# Fitting an antibody to a hydrophobic surface interspersed with charge

A surface that mixes hydrophobic and charged side chains poses two problems at once: a binder must cover the nonpolar groups while leaving the charges either solvated or paired. The target here, a plasmid stabilization system protein from Terriglobia, presented such a surface, largely helical and with a strand alongside.

Target sequence: MKIEFLPRAEGDIIRQFRYYLVEQEAPMTAMRFREAVIESVKHLQPHPPIGSLFPGSIPGLRSWPVKGFEMIRIYYFEAPGCLRVVRVLHGKREVRRILKWEE

Starting antibody Fv: VH: QVQLQQPGAELVQPGTSVRLSCKASGYTFTTYSMHWVKQRPGQGLEWIGEIFPYVGYANYNEKFKTKATLTVDKSSSTAYMQLSSLTSEDSAVYYCTRDLLFTMILAYWGQGTLVTVSA VL: DIQMTQSPASLSASVGETVTITCRASGNISFFLAWYQQKQGKSPQLLVYNTNNLADGVPSRFSGSESGTQYSLKINSLQPEDFGSYYCQHSGYTPATFGSGTKLELK

Here is the predicted structure of the unmutated complex.
């Protein structure tokens, strides 16, 4: 199964990485976050439906927590032969607002 | 256009140190990490480490932790690697390369500096 | 650390042939694998990232795939500019590790 990170998801990851690295002055946390995103997508690849359905305007959208950073969730859906990561966001209530507005 | 400019060669003596440079242009230097890779003649590639220029934090391959020191000069958009206590094992081509930030995908490469350690 | 076992070490082929190069990871690296091309006297160049995504400007005759811990680079209809060395690289964790390389030579 092919994994794709959409541009906004890549931007989300970079912003969160930079938040730890620069604003928190926590380079070890930044490195762990980068690795944790990779590990979490690795868990999803063989079994995409294990993520919780996220009801909203994107049909079939699911979420999965970043291991060790559980306030941050990966939002993704399955397309034919492909798992697409749409966003990587902090905070459940803000996520519904952001995803609704960006559609 | 991303460009990473490295000197072509360095001839150095055993037991000394050398500082290799990598001048970056065509992008915002502080936004991406810079990596260094070693290639010995007739051998494969070894990742030495990476540096995040905004804060100057370096993350090293444990194998190179005492051999290499990574630094940056943000004002000149230049990354540096110092190799210490040189031996013949350090004779190699050294590349600087820039990633696509969060996945260690090495998208842009310098032309490499050939370091020759000889008596 | 993840080790990458690449095969074959060398390969002779003619223009127009289709060839496949493989790498095996010592553990589960999911889709986090890249392929690089290095022509003699030049620096490596990114060909494929995340198993099967072509880097900008890479022709569609290149493709990547995976099966378990085995990863493949396929080159359909070889062109003269495709001869050189190829390296796989694990791109998911530090330290990044490379395969030993495959030298693709004109028969």

Residues were numbered sequentially along each chain, and binder residues are marked VH or VL. Every structure and binding effect described here was predicted by computation rather than measured.

In the starting design, VH CDR-H2 covered target F17, L21, V22, P27 and M31 and formed a salt bridge with target R34, while CDR-H3 reached target I13 and I14. VL spanned target strand residues I3 and F5 and the stretch from target E35 to Q45.

## 1. VH positions 50 and 52

The first mutant combined E to M at VH position 50 with F to I at VH position 52, and its predicted binding trailed that of the running best. VH E50 had formed the salt bridge with target R34, and VH F52 had rested against target F17, L21 and M31. The mutant could not be placed reliably on the target. Losing either the charge or the aromatic ring may have been responsible, and neither mutation was kept.

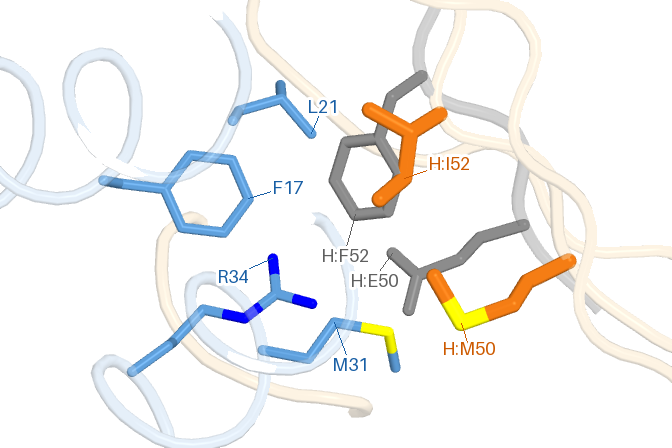
E to M at VH position 50 and F to I at VH position 52, with old side chains gray, new ones orange, and target F17, L21, M31 and R34 blue. Each close-up shows one of several predicted models, with close polar atoms joined by dashes; the text counts only contacts that most of the models share.

## 2. VH positions 50 and 101

E to D at VH position 50 and L to D at VH position 101 were evaluated next, giving a far looser predicted binder than the running best. No dependable binding geometry emerged, and the pair was discarded. The shorter acid may have failed to reach target R34, while replacing VH L101, which had only grazed target F17 and R34, may have put a charge beside nonpolar surface.

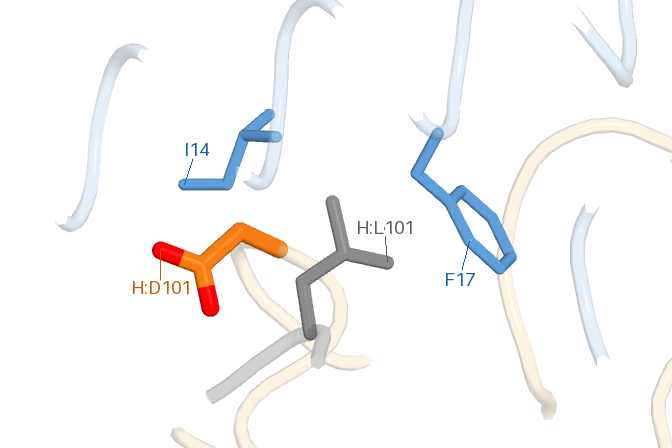
L to D at VH position 101, with target I14 and F17.

## 3. VL positions 28 and 93

N to G at VL position 28 with Y to E at VL position 93 amounted to a neutral change in predicted binding. VL N28 had lain against target K42 and made a backbone hydrogen bond to it, whereas glycine hardly reached it. VL Y93 had contacted target I38 and hydrogen-bonded to target E39, whereas glutamate found no lasting partner. These contacts therefore seemed dispensable, although the mutant was not adopted.

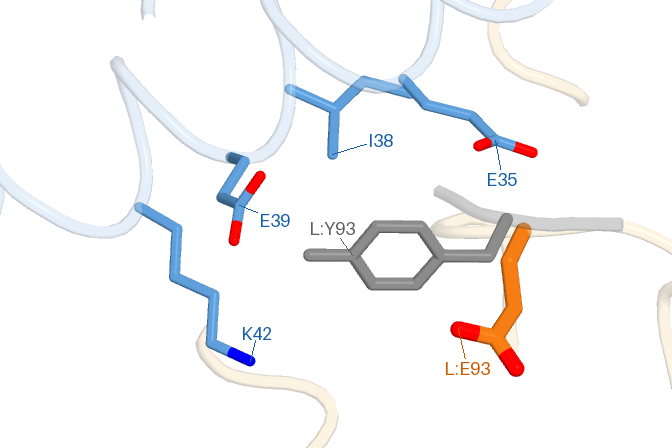
Y to E at VL position 93, with target E35, I38, E39 and K42.

## 4. VH position 50 and VL position 31

The binder bearing E to K at VH position 50 and F to L at VL position 31 was predicted to underperform the running best and was dropped. Its placement was uncertain. Lysine put a positive charge where the partner of target R34 had been, which plausibly caused repulsion. The effect of changing VL F31, which had covered target I3 and F5, could not be separated from this.

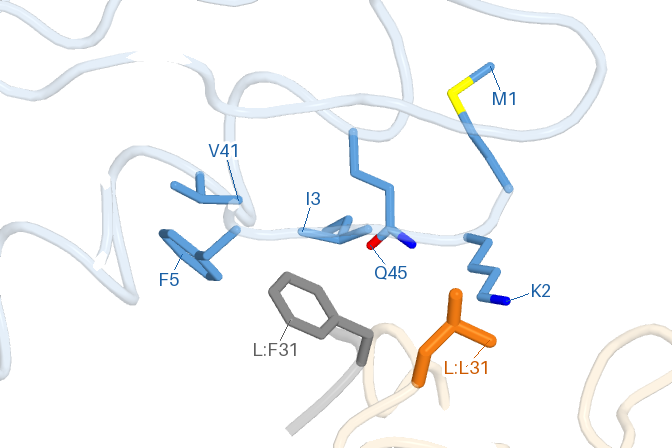
F to L at VL position 31, with target residues including I3, F5 and V41.

## 5. VH positions 50 and 102

With E to P at VH position 50 and F to S at VH position 102, computed binding fell behind that of the running best. The mutant had no well-defined pose and was set aside. Proline removed the charge facing target R34 and may have strained the backbone, while serine offered little to replace the ring that had met target I13, I14 and R34.

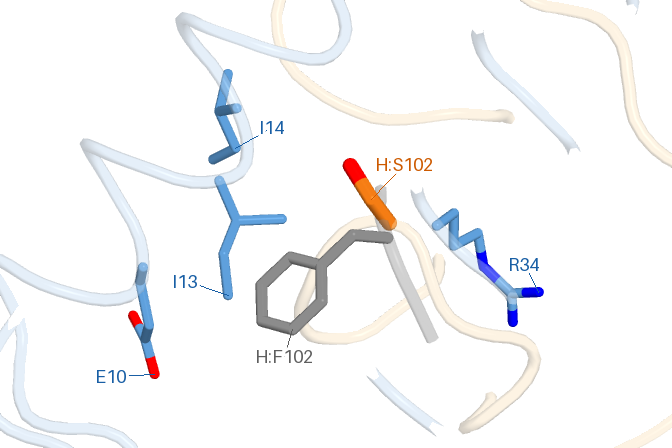
F to S at VH position 102, with target E10, I13, I14 and R34.

## 6. VL position 30

S to D at VL position 30 was evaluated alone, and the resulting binder was predicted to be far looser than the running best. Serine, which was retained, sat against target K42 and hydrogen-bonded to target Q45. An acid might seem suited to a neighbouring lysine, yet no reliable complex was obtained. The contacts did not explain this, though the cost of desolvating a carboxylate was one possibility.

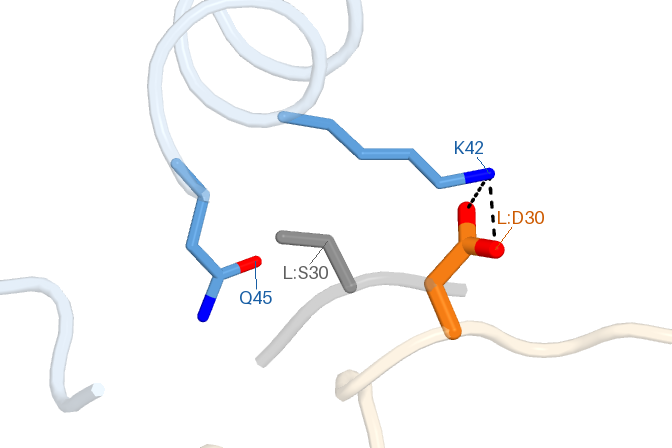
S to D at VL position 30, with target K42 and Q45.

## 7. VH position 57 and VL position 93

Y to R at VH position 57 with Y to G at VL position 93 was a large predicted setback. The VH tyrosine had leaned on target P27, and the VL tyrosine on target I38 and E39. The mutant lacked a credible pose and was rejected. Because mutant 3 had tolerated losing VL Y93, suspicion fell on the arginine or on added flexibility from glycine.

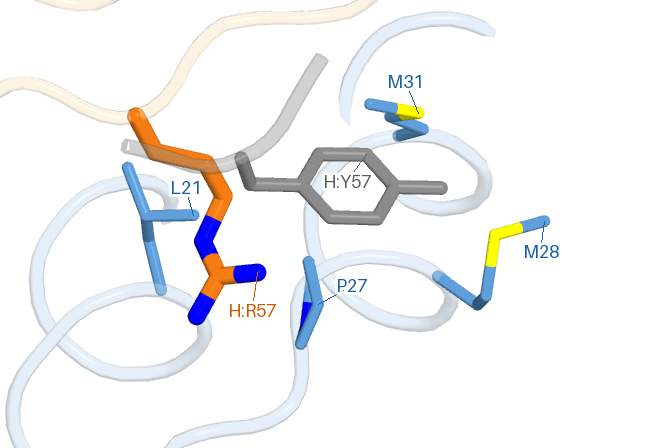
Y to R at VH position 57, with target L21, P27, M28 and M31.

## 8. VH positions 57 and 104

The binder bearing Y to I at VH position 57 and M to Y at VH position 104 underperformed the running best in the predictions and was not kept. Its binding mode was unresolved. Isoleucine may have fitted target P27 poorly, or tyrosine may have crowded a site where VH M104 had only brushed target R34.

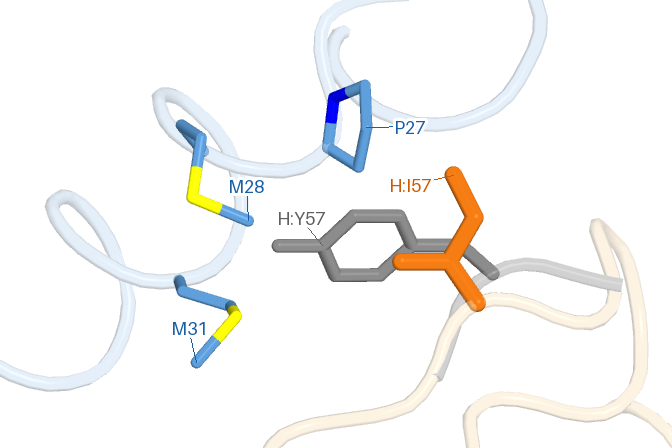
Y to I at VH position 57, with target P27, M28 and M31.

## 9. VH position 102 and VL position 53

After F to N at VH position 102 and N to F at VL position 53, predicted binding lagged far behind that of the running best. No trustworthy pose was found, and both mutations were abandoned. VL N53 had been marginal to target K2 and I3. As in mutant 5, a small polar residue replaced the ring facing target I13 and I14, a plausible cause that neither mutant isolated.

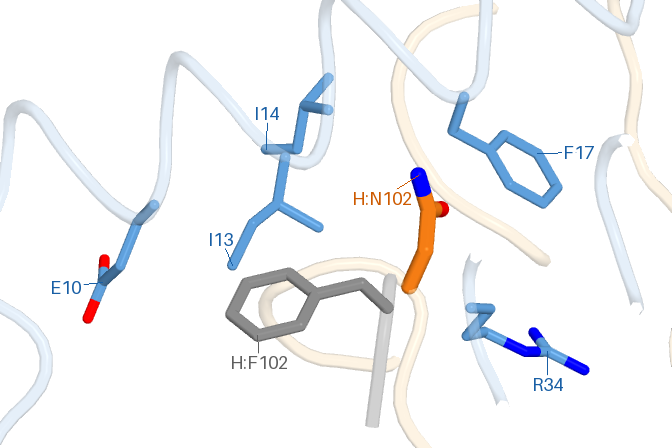
F to N at VH position 102, with target E10, I13, I14, F17 and R34.

## 10. VL position 92

Evaluation of G to I at VL position 92 gave a binder predicted to be about as tight as the running best. Glycine had scarcely met target I38, whereas isoleucine settled against it. The added hydrophobic contact brought no evident benefit, so the starting design remained the running best.

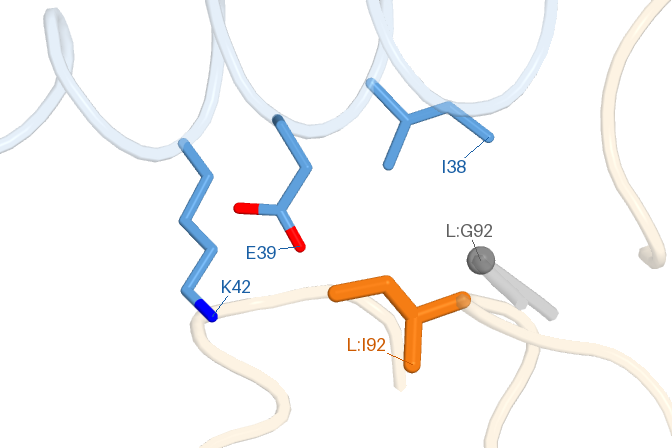
G to I at VL position 92, with target I38, E39 and K42.

## 11. VL position 31

F to I at VL position 31 was a large predicted improvement and gave a new running best. Phenylalanine had covered target I3 and F5, while isoleucine held only I3. Target F5 instead gained contacts with VH F102 and VL F32. The smaller, branched side chain may thus have let neighbouring rings close in on the strand. Leucine at this position in mutant 4 offered no fair comparison, having been accompanied by a charge reversal.

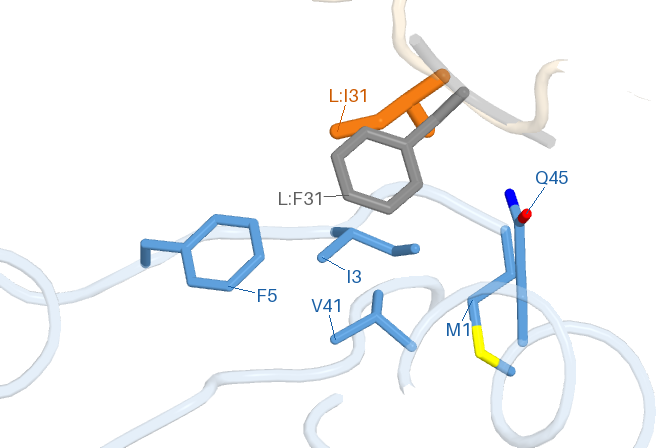
F to I at VL position 31, with target M1, I3, F5, V41 and Q45.

## 12. VH position 59 and VL position 32

The binder bearing N to I at VH position 59 and F to E at VL position 32 was predicted to perform far below the running best. VH N59 had adjoined target M31, and VL F32 had bridged target F5 and I38. The mutant could not be positioned with confidence and was discarded. A carboxylate between two hydrophobic residues was the likelier liability, although the VH mutation may have contributed.

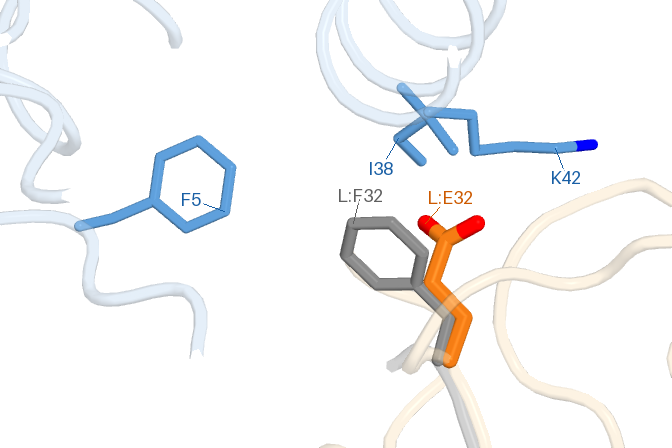
F to E at VL position 32, laid onto the earlier design's pose, with target F5, I38 and K42.

## 13. VH positions 57 and 102

With Y to D at VH position 57 and F to W at VH position 102, predicted binding surpassed that of the running best, and both mutations were carried forward. VH F102 had by then been contacting target F5, I13 and V37. Tryptophan kept these and added target I14, F17, R34 and I38. At VH position 57, aspartate preserved the contact with target P27 but lost that with M31.

Nearby, VH T31 gained target V22, VH Y54 gained target E25, and VH F52 exchanged target F17 for P27. VH L101 lost a backbone hydrogen bond to target R34. The broad indole offered the readiest explanation for the gain, but it was never tested alone.

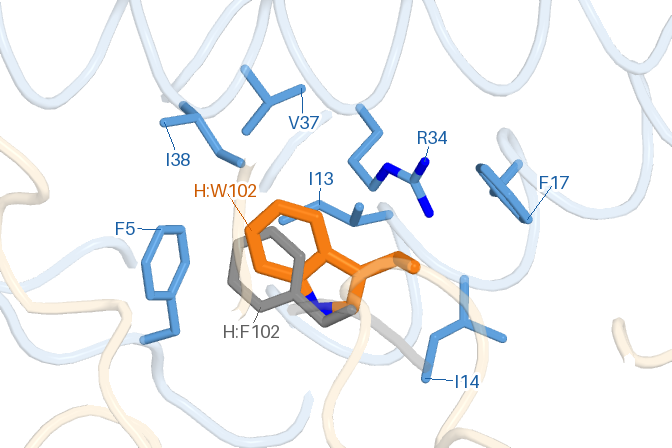
F to W at VH position 102, with target F5, I13, I14, F17, R34, V37 and I38.

## 14. VH positions 31 and 107

T to S at VH position 31 and A to G at VH position 107 were evaluated together, yielding a far looser predicted binder that was not retained. Threonine had rested on target R18 and V22, whereas serine only skimmed these and target L21. VH position 107 made no stable target contact in either form. Such modest contact changes did not fully explain the loss, and glycine may also have loosened CDR-H3.

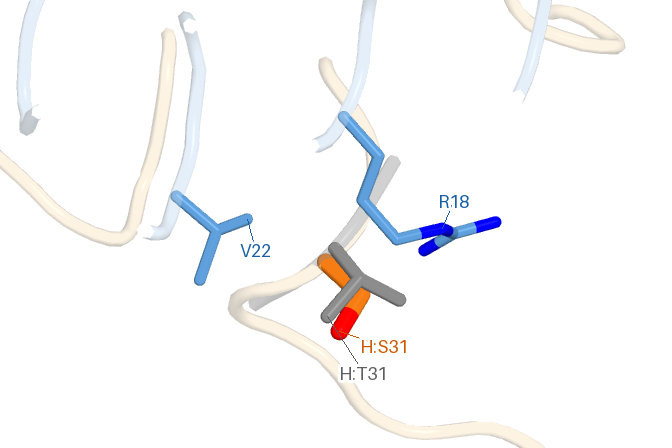
T to S at VH position 31, with target R18 and V22.

## 15. VH position 101 and VL position 93

L to G at VH position 101 with Y to S at VL position 93 was a predicted improvement, and both were kept. Leucine had pressed against target F17 and R18, whereas glycine lay only lightly against target I14 and F17. Serine gave up the tyrosine's contacts with target I38, E39 and K42. Meanwhile VH Y32 gained target R18 and VH W102 formed a backbone hydrogen bond to target R34, although VH T31 lost target V22. Removing bulk may have let the neighbours seat better, but neither mutation could be credited separately.

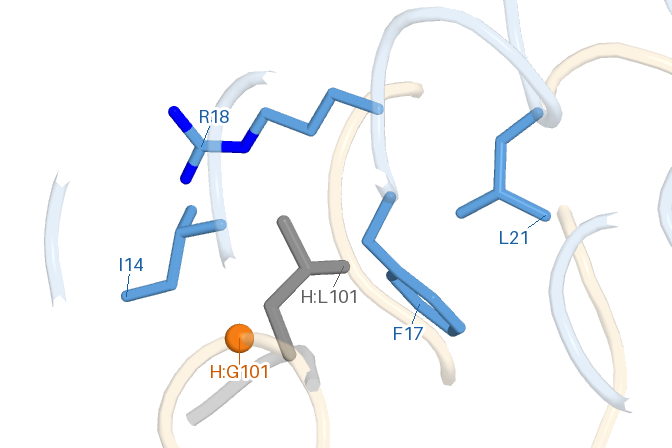
L to G at VH position 101, with target I14, F17, R18 and L21.

## The resulting design and the preferences of the site

Mutant 15 was the overall best, with a confidently modelled interface and far better predicted binding than the start. It carried VH D57, G101 and W102, together with VL I31 and S93.

Final sequence: VH: QVQLQQPGAELVQPGTSVRLSCKASGYTFTTYSMHWVKQRPGQGLEWIGEIFPYVGDANYNEKFKTKATLTVDKSSSTAYMQLSSLTSEDSAVYYCTRDLGWTMILAYWGQGTLVTVSA VL: DIQMTQSPASLSASVGETVTITCRASGNISIFLAWYQQKQGKSPQLLVYNTNNLADGVPSRFSGSESGTQYSLKINSLQPEDFGSYYCQHSGSTPATFGSGTKLELK

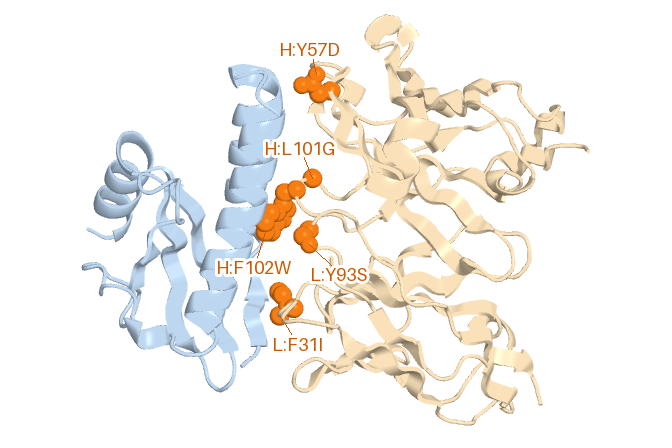
The whole final complex, with the target pale blue, the binder pale orange and the side chains that differ from the start as orange spheres.

The predictions favored a hydrophobic centre: a large aromatic at VH position 102 spanning the target helices and F5, a compact branched residue at VL position 31 against target I3 and F5, and a ring at VL position 32 over target F5 and I38. Around it, the best design kept VH F52 on target L21, P27 and M31, VH T31 and Y32 on target R18, and the small, neutral VL S30 beside target K42 and Q45. VH E50 remained paired with target R34. Every mutant that replaced it fared worse, though each carried a second mutation.

The predictions disfavored aspartate at VL position 30 and, on the weaker evidence of paired mutations, small polar residues at VH position 102 and acids at VH position 101 or VL position 32. Bulk appeared unnecessary at VH position 101 and VL positions 92 and 93, where small side chains sufficed beside a well-seated aromatic centre.